The target was a bacterial cupin domain-containing protein. Its site lay across several beta strands and their adjoining loops, where a hydrophobic patch was bordered by mostly acidic side chains. All structures and binding outcomes here were computed, and none was measured.

Target sequence: MLREILTDRSDVLVRRVVLEPGEAMPWHTDPCRRFTVVVRGERIAIEFRDSGERITVPVHPGLADWDEPDPRVHRAVNDGTVPYEEVVLFFRDPPGCDPQPEHPGSA

Starting nanobody, numbered sequentially along its chain like the target: QVQLVESGGGLVQTGGSLRLSCAASGRTSSSYTMGWFRQAPGKEREFVSSISASGGNTFYANSVKGRFTISRDNAKNTVYLQMNSLKAEDTAVYYCAASSWSFLGRTYPELYNYWGQGTQVTVSS

Structure prediction before any mutation:
Amino acid sequence: MLREILTDRSDVLVRRVVLEPGEAMPWHTDPCRRFTVVVRGERIAIEFRDSGERITVPVHPGLADWDEPDPRVHRAVNDGTVPYEEVVLFFRDPPGCDPQPEHPGSA
Amino acid sequence: QVQLVESGGGLVQTGGSLRLSCAASGRTSSSYTMGWFRQAPGKEREFVSSISASGGNTFYANSVKGRFTISRDNAKNTVYLQMNSLKAEDTAVYYCAASSWSFLGRTYPELYNYWGQGTQVTVSS
């Protein structure tokens, strides 16, 4: 997994991630409101740790929208055959939220 | 932290129309994907329609395409389901739901965090 902080400000953190086919992000929560832009990819899976549920979702370059905070522990997995790349803008909203909780060198 | 209240259900004849409304309260946000699900007696809850946070992406179950239209008014924190050409098979309790997962929330009930209590729609001949 490639992970790069593009900017880190008092109001927003911007992160780029690249997942190779079959690669997963670490387990995490999302306490901040965020805006996600898919740069490339075809399909991701969202896995929920506590329920064991797995949902496969088609994506495409330019797919973008807002996401609200979510307390469920989850991870994205590249379920496609090509690299998956996203840029996420983490807004520090609600105030005091941690945009990258439990991130021991990944996130 | 989001509460959802459905309204607009009722009894209608086959071929008729109804408009369901879902008012969101608590933490208001245009960042939620909003969806409609339904459950008929003895059946599992099924996806009906959803609209992305931005309002730019709409999804419909095959059984309702061309008859139902989802829309949202973010200034009022309200989502609507216009149901036309109603059939007996549309009889169900209709649930509004909100997902913290915008474009990923689509049709997957597992991604919906908040649910309304439901409104009954009954289509009679």

Most of the starting interface came from the binder's CDR3 loop. Its Trp101 lay against target Ile46, Phe48 and His74, and its Phe103 against target Thr36, Val38, Leu63 and Asp65. Binder Leu104, Tyr108 and Leu111 covered more of the hydrophobic patch, while serines from all three CDRs hydrogen-bonded to target Asp65, Glu68 and Asp70. Each candidate was built on, and compared with, the best design so far, the baseline.

With Ser29Lys + Ser52Thr + Glu110Asp, the first candidate was predicted to bind less readily. Lys29 in CDR1 found no steady partner, and Thr52 in CDR2 gained a hydrogen bond to target Asp65. In CDR3, the shorter Asp110 lost its packing against target Ile55 while keeping a negative charge beside target Glu53, which may have outweighed that gain.

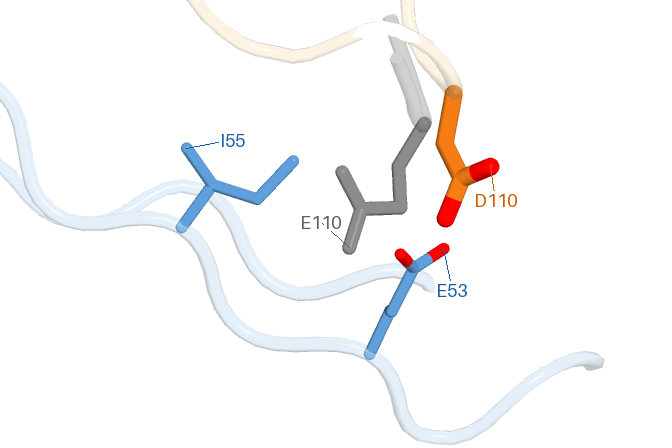
Glu110Asp beside target Glu53 and Ile55, with the old side chain gray, the new one orange and target residues blue. Only one of the repeated predictions is pictured each time, with dashes for its possible hydrogen bonds; the text counts only contacts that most of the models share.

Predicted affinity for Ser31Arg + Asn57Arg + Tyr108Phe improved, and this became the baseline. In CDR1, Arg31 replaced a hydrogen bond to target Glu68 with salt bridges to Glu68 and Asp93, despite lying near the target's Arg33. Position 57 in CDR2, previously idle, now bridged to target Asp65. Phe108 gave up a hydrogen bond to the backbone of target Thr56 and added packing against Val57. Matching the acidic border with arginines plausibly helped, though no change was isolated.

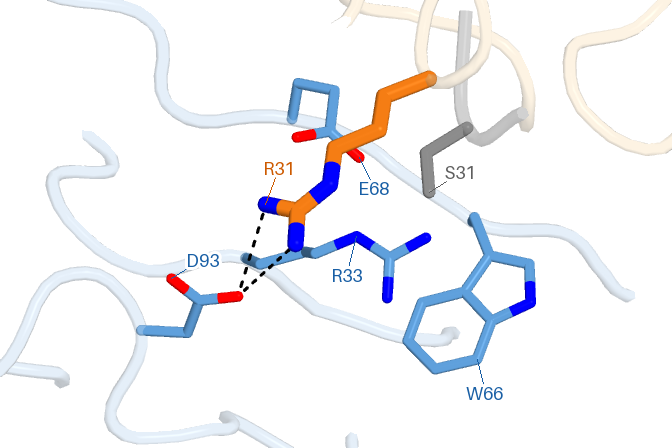
Ser31Arg among target Arg33, Trp66, Glu68 and Asp93.

Modelled binding after Arg31Lys + Glu110Tyr + Asn113Glu was far weaker. The complex could not be placed reliably, so there were no new contacts to read. Binder Asn113 had hydrogen-bonded to target Asp70, and a glutamate there might have been repelled.

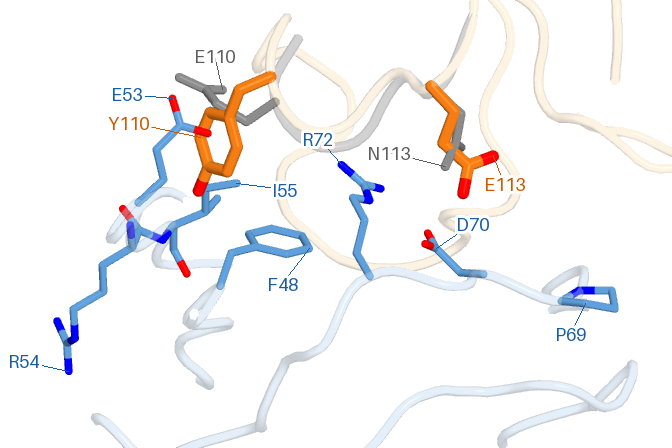
Glu110Tyr + Asn113Glu laid onto the baseline pose, near target Glu53, Ile55, Asp70 and Arg72.

Carrying Leu104Pro + Arg106Gly + Phe108Tyr, the binder was expected to engage the target less readily. Leu104 had rested on target Ile44, Ile46 and Val57, whereas proline met Leu63 instead. Gly106 lost the salt bridge that arginine made to target Asp65 in this baseline, and Tyr108 traded target Val57 for the Thr56 backbone. Proline and glycine together may also have reshaped CDR3.

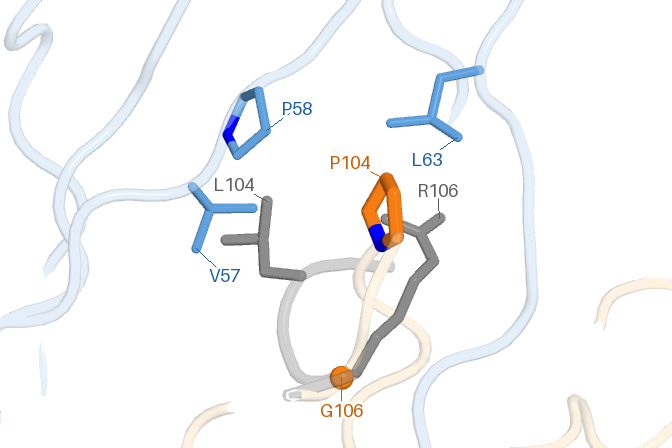
Leu104Pro + Arg106Gly near target Val57, Pro58 and Leu63, with the old binder laid onto the new pose.

Computed affinity for Arg106Ala alone was essentially unaltered, and the baseline stayed. The salt bridge to target Asp65 disappeared, as did the one between binder Arg31 and target Glu68. The Arg106 side chain therefore seemed to contribute little, however favorable its contact looked.

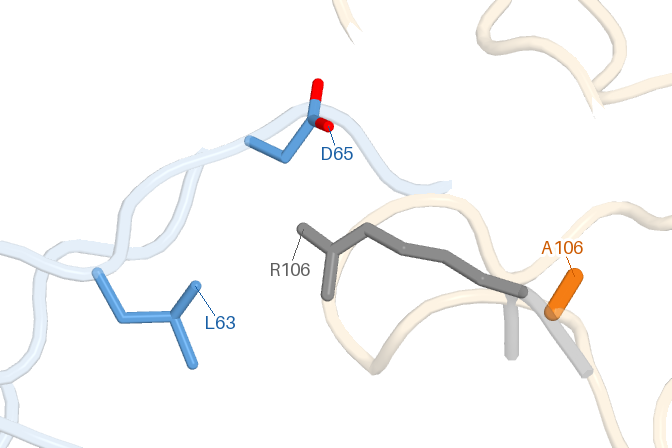
Arg106Ala beside target Leu63 and Asp65.

Binding after Ser100Phe was predicted to be weaker. This CDR3 position kept its backbone hydrogen bond and packing with target Glu68, but without the hydroxyl it lost its bond to target Asp70. Binder Asn113 let go of Asp70 too, suggesting that the ring had deprived the carboxylate of polar partners while offering nothing in return.

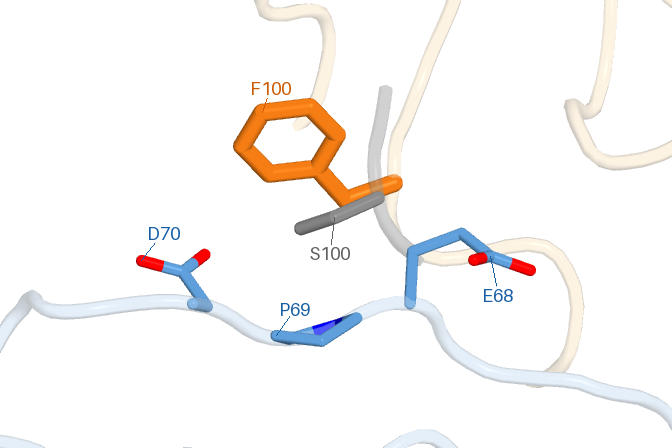
Ser100Phe beside target Glu68, Pro69 and Asp70.

The Leu111Trp candidate was modelled as binding far less readily. Leucine had fitted against target Phe48 and Ile55, while tryptophan lost both and lay on Val57. Across the interface, binder Arg31 also stopped packing against target Arg33. The indole was probably too large for the leucine's place and shifted the whole pose.

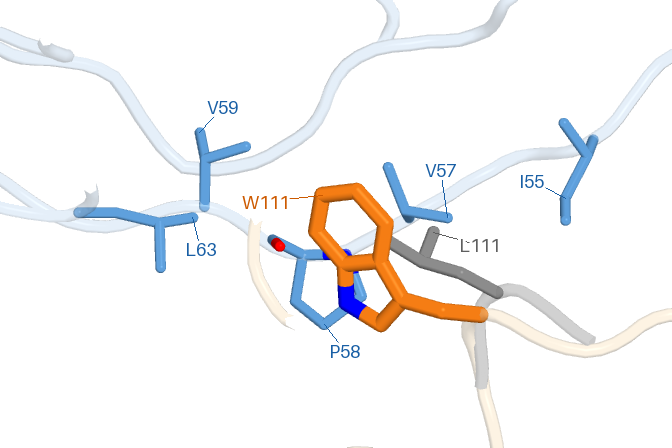
Leu111Trp near target Ile55, Val57 and Pro58, with the old binder laid onto the new pose.

Predicted affinity for Arg31Tyr + Arg57His + Ser102Pro was severely compromised, and no trustworthy pose emerged. Both arginines had formed salt bridges, and the backbone of binder Ser102 had bonded to target Trp66 and Asp67. Proline lacks an amide hydrogen and restricts the backbone, so it could have spoiled that pairing, but its effect could not be separated from the lost charges.

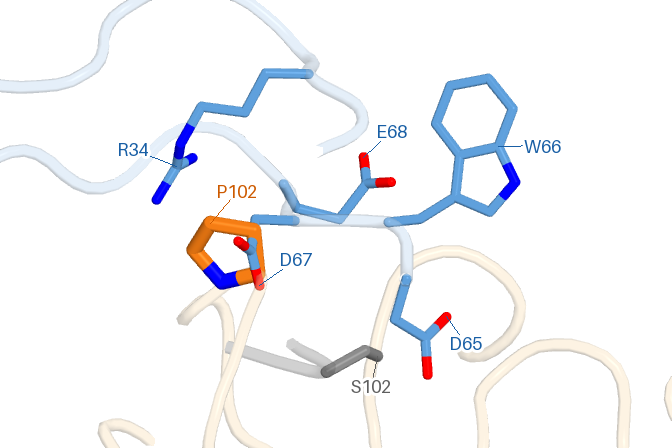
Ser102Pro laid onto the baseline pose, near target Asp65, Trp66 and Asp67.

Given Arg57Lys + Leu104Ile + Phe108Leu, the binder was predicted to bind less readily. Lys57 did not hold the salt bridge to target Asp65. Ile104 kept target Val57 but lost Ile44 and Ile46, and Leu108 kept target Ile55 but lost Val57. Each change preserved chemical class, so reach and shape apparently mattered as well.

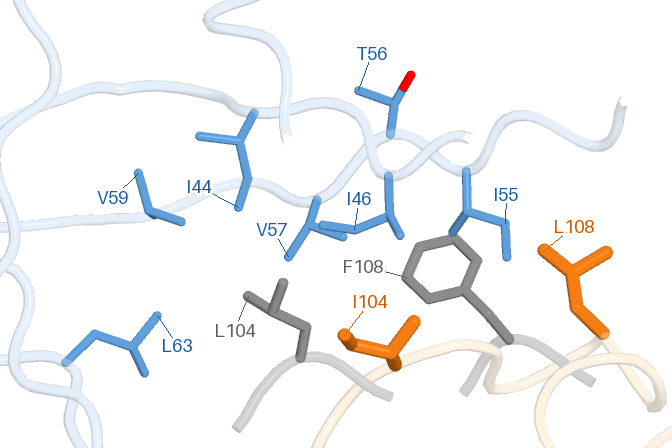
Leu104Ile + Phe108Leu among target Ile44, Ile46, Ile55 and Val57.

Computed binding after Ser102Arg was weaker. The arginine gained salt bridges to target Asp65 and Glu68, but its backbone no longer paired with target Trp66, and binder Arg31 lost target Asp93. Even on this acidic surface, extra positive charge seemed a poor exchange for the existing fit.

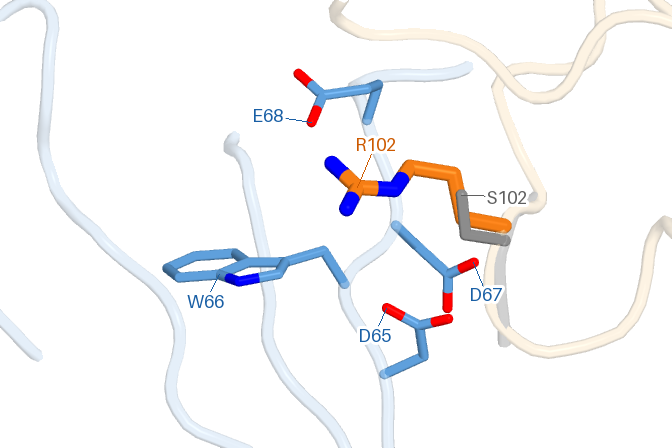
Ser102Arg beside target Asp65, Trp66, Asp67 and Glu68.

Expected affinity for Arg31Ser + Leu104Ala + Phe108Tyr fell. Ser31 made a hydrogen bond to target Glu68 in place of the salt bridges, Ala104 only grazed the hydrophobic patch, and Tyr108 again swapped target Val57 for Thr56. Binder residues 102 and 103 also lost their backbone pairing with target Trp66. Any of these losses could have contributed.

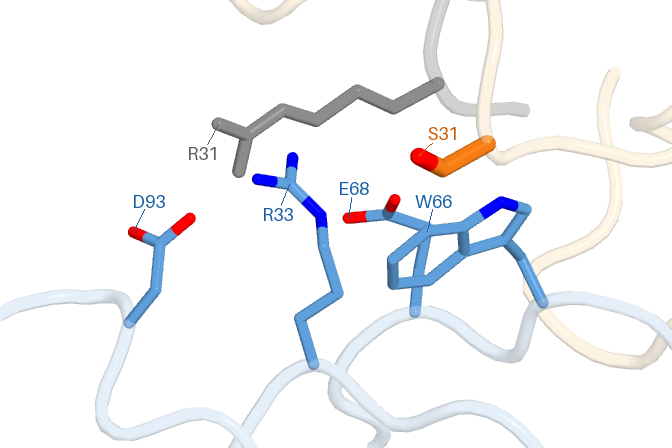
Arg31Ser among target Arg33, Trp66, Glu68 and Asp93.

Binding after Thr33Leu + Ser102Gly + Glu110Gln was predicted to be stronger, and all three changes were carried forward. Position 33 in CDR1 had no steady contact before or after. Gly102 gave up packing against target Asp65 but kept its backbone bonds to Trp66 and Asp67. Gln110 preserved the glutamate's contacts without its charge next to target Glu53, and binder Arg106 now reached target Val57 and Pro58. Relief of repulsion was a likely contributor, though it was not tested alone.

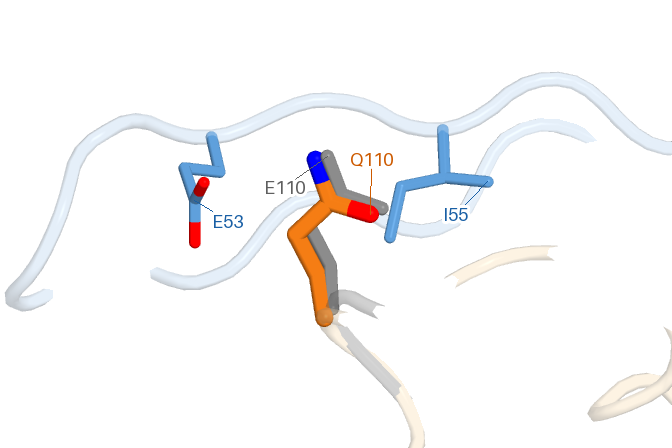
Glu110Gln beside target Glu53 and Ile55.

With Ser29Ala + Ala53Ser + Arg106Ala, the candidate was expected to bind about as before, and it was not kept. Position 29 remained out of contact, and Ser53 in the binder's CDR2 merely brushed target Asp65 and Trp66. Ala106 lost target Val57 and Pro58, so the arginine again looked dispensable.

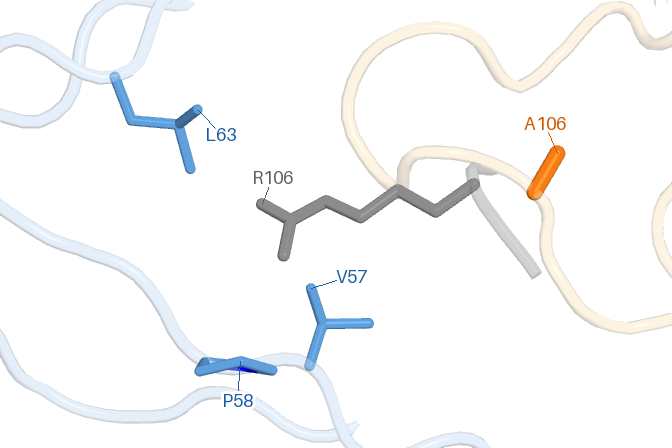
Arg106Ala near target Val57, Pro58 and Leu63.

Modelled affinity for Gln110Thr improved, making it the baseline. Threonine kept the packing against target Glu53 and the backbone bond to target Arg72. It added a hydrogen bond to Glu53 and packed against target Phe48 instead of Ile55. A compact side chain bearing both a hydroxyl and a methyl seemed well suited to this boundary between an acid and an aromatic ring.

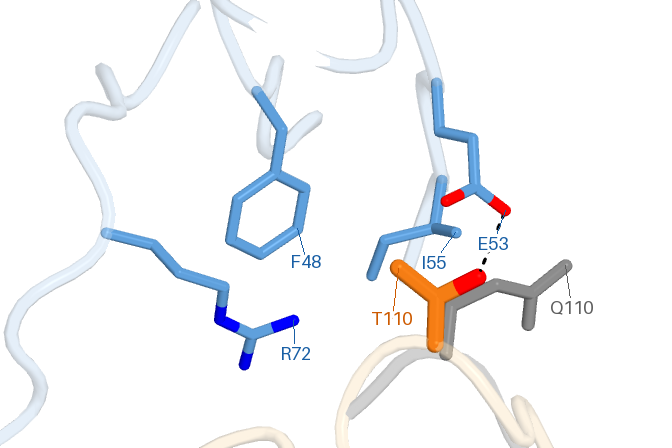
Gln110Thr among target Phe48, Glu53, Ile55 and Arg72.

Predicted binding after Arg106Ala + Thr110Gln + Tyr112Phe was weaker. Ala106 shed contacts that had seemed expendable, and binder position 112 had no steady partner with either ring. Gln110 hydrogen-bonded to target Glu53 this time, but exchanged Phe48 for Ile55. The reversal at 110 was the likeliest cause, suggesting that threonine's advantage went beyond its hydrogen bond.

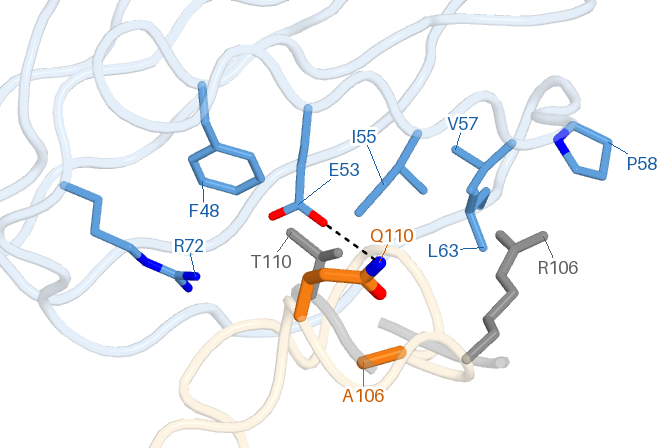
Thr110Gln + Arg106Ala near target Phe48, Glu53, Ile55, Val57 and Pro58.

Bearing Arg31Lys + Gly102Asn + Leu104His, the binder was computed to bind far less readily. Lys31 lost the salt bridges to target Glu68 and Asp93 yet stayed near the positive target Arg33. Asn102 kept the backbone bonds, and His104 still touched target Ile46 and Val57, though with a more polar ring. Lost charge pairing and a poorer hydrophobic match were plausible causes, but the contacts only partly explained so large a drop.

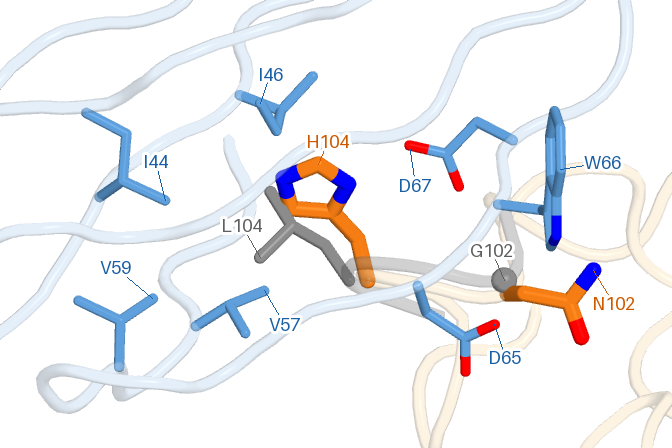
Leu104His + Gly102Asn near target Ile46, Val57, Asp65 and Trp66.

Predicted affinity for Gly102Phe + Phe103Asn + Leu111Gln dropped sharply, and the binder had no dependable placement. Phe103 and Leu111 had both covered hydrophobic target side chains, which polar amides would be expected to match poorly. A bulky ring at 102 may also have crowded the backbone pairing with target Trp66.

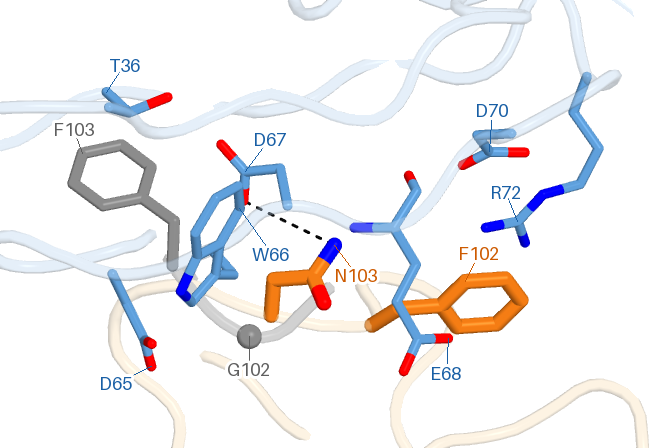
Phe103Asn + Gly102Phe near target Thr36, Asp65, Trp66 and Asp67.

The best design overall was the Gln110Thr candidate, which differed from the start by Ser31Arg + Thr33Leu + Asn57Arg + Ser102Gly + Tyr108Phe + Glu110Thr. It was predicted to bind far better than the starting nanobody, with a confidently modelled interface.

Final sequence: QVQLVESGGGLVQTGGSLRLSCAASGRTSSRYLMGWFRQAPGKEREFVSSISASGGRTFYANSVKGRFTISRDNAKNTVYLQMNSLKAEDTAVYYCAASSWGFLGRTFPTLYNYWGQGTQVTVSS

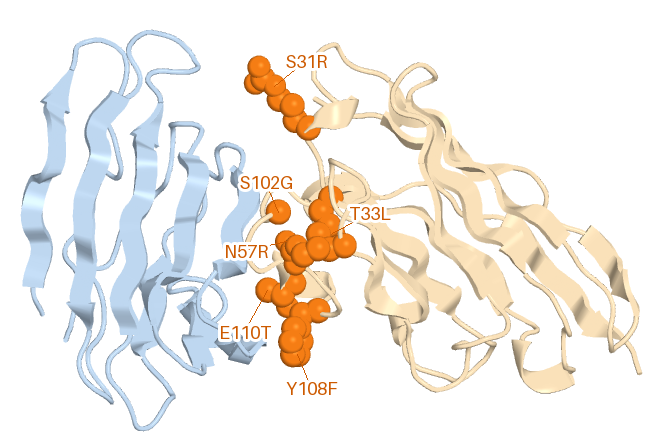
The whole final complex, with the target pale blue, the binder pale orange and side chains that differ from the start as orange spheres.

The predictions favored a binder whose CDR3 covered the hydrophobic patch with aromatic rings at 101, 103 and 108 and leucines at 104 and 111, although Trp101 was never varied and, of these, only Leu111 was changed alone. They also favored small residues where the loop paired with the target's backbone: serine at 100, bonding to target Asp70, and glycine or serine at 102. Along the acidic border, the preferred binder had arginines at 31 and 57, asparagine at 113 and a neutral threonine at 110 between target Glu53 and Phe48. Binder position 106 tolerated alanine, and 29 and 33 made no steady contact.

The predictions argued against bulky side chains at 100, 102 and 111. On the less direct evidence of combined changes, they also disfavored lysine in place of the arginines at 31 and 57, acids facing target Glu53 or Asp70, and shortened, reshaped or polar residues over the hydrophobic patch.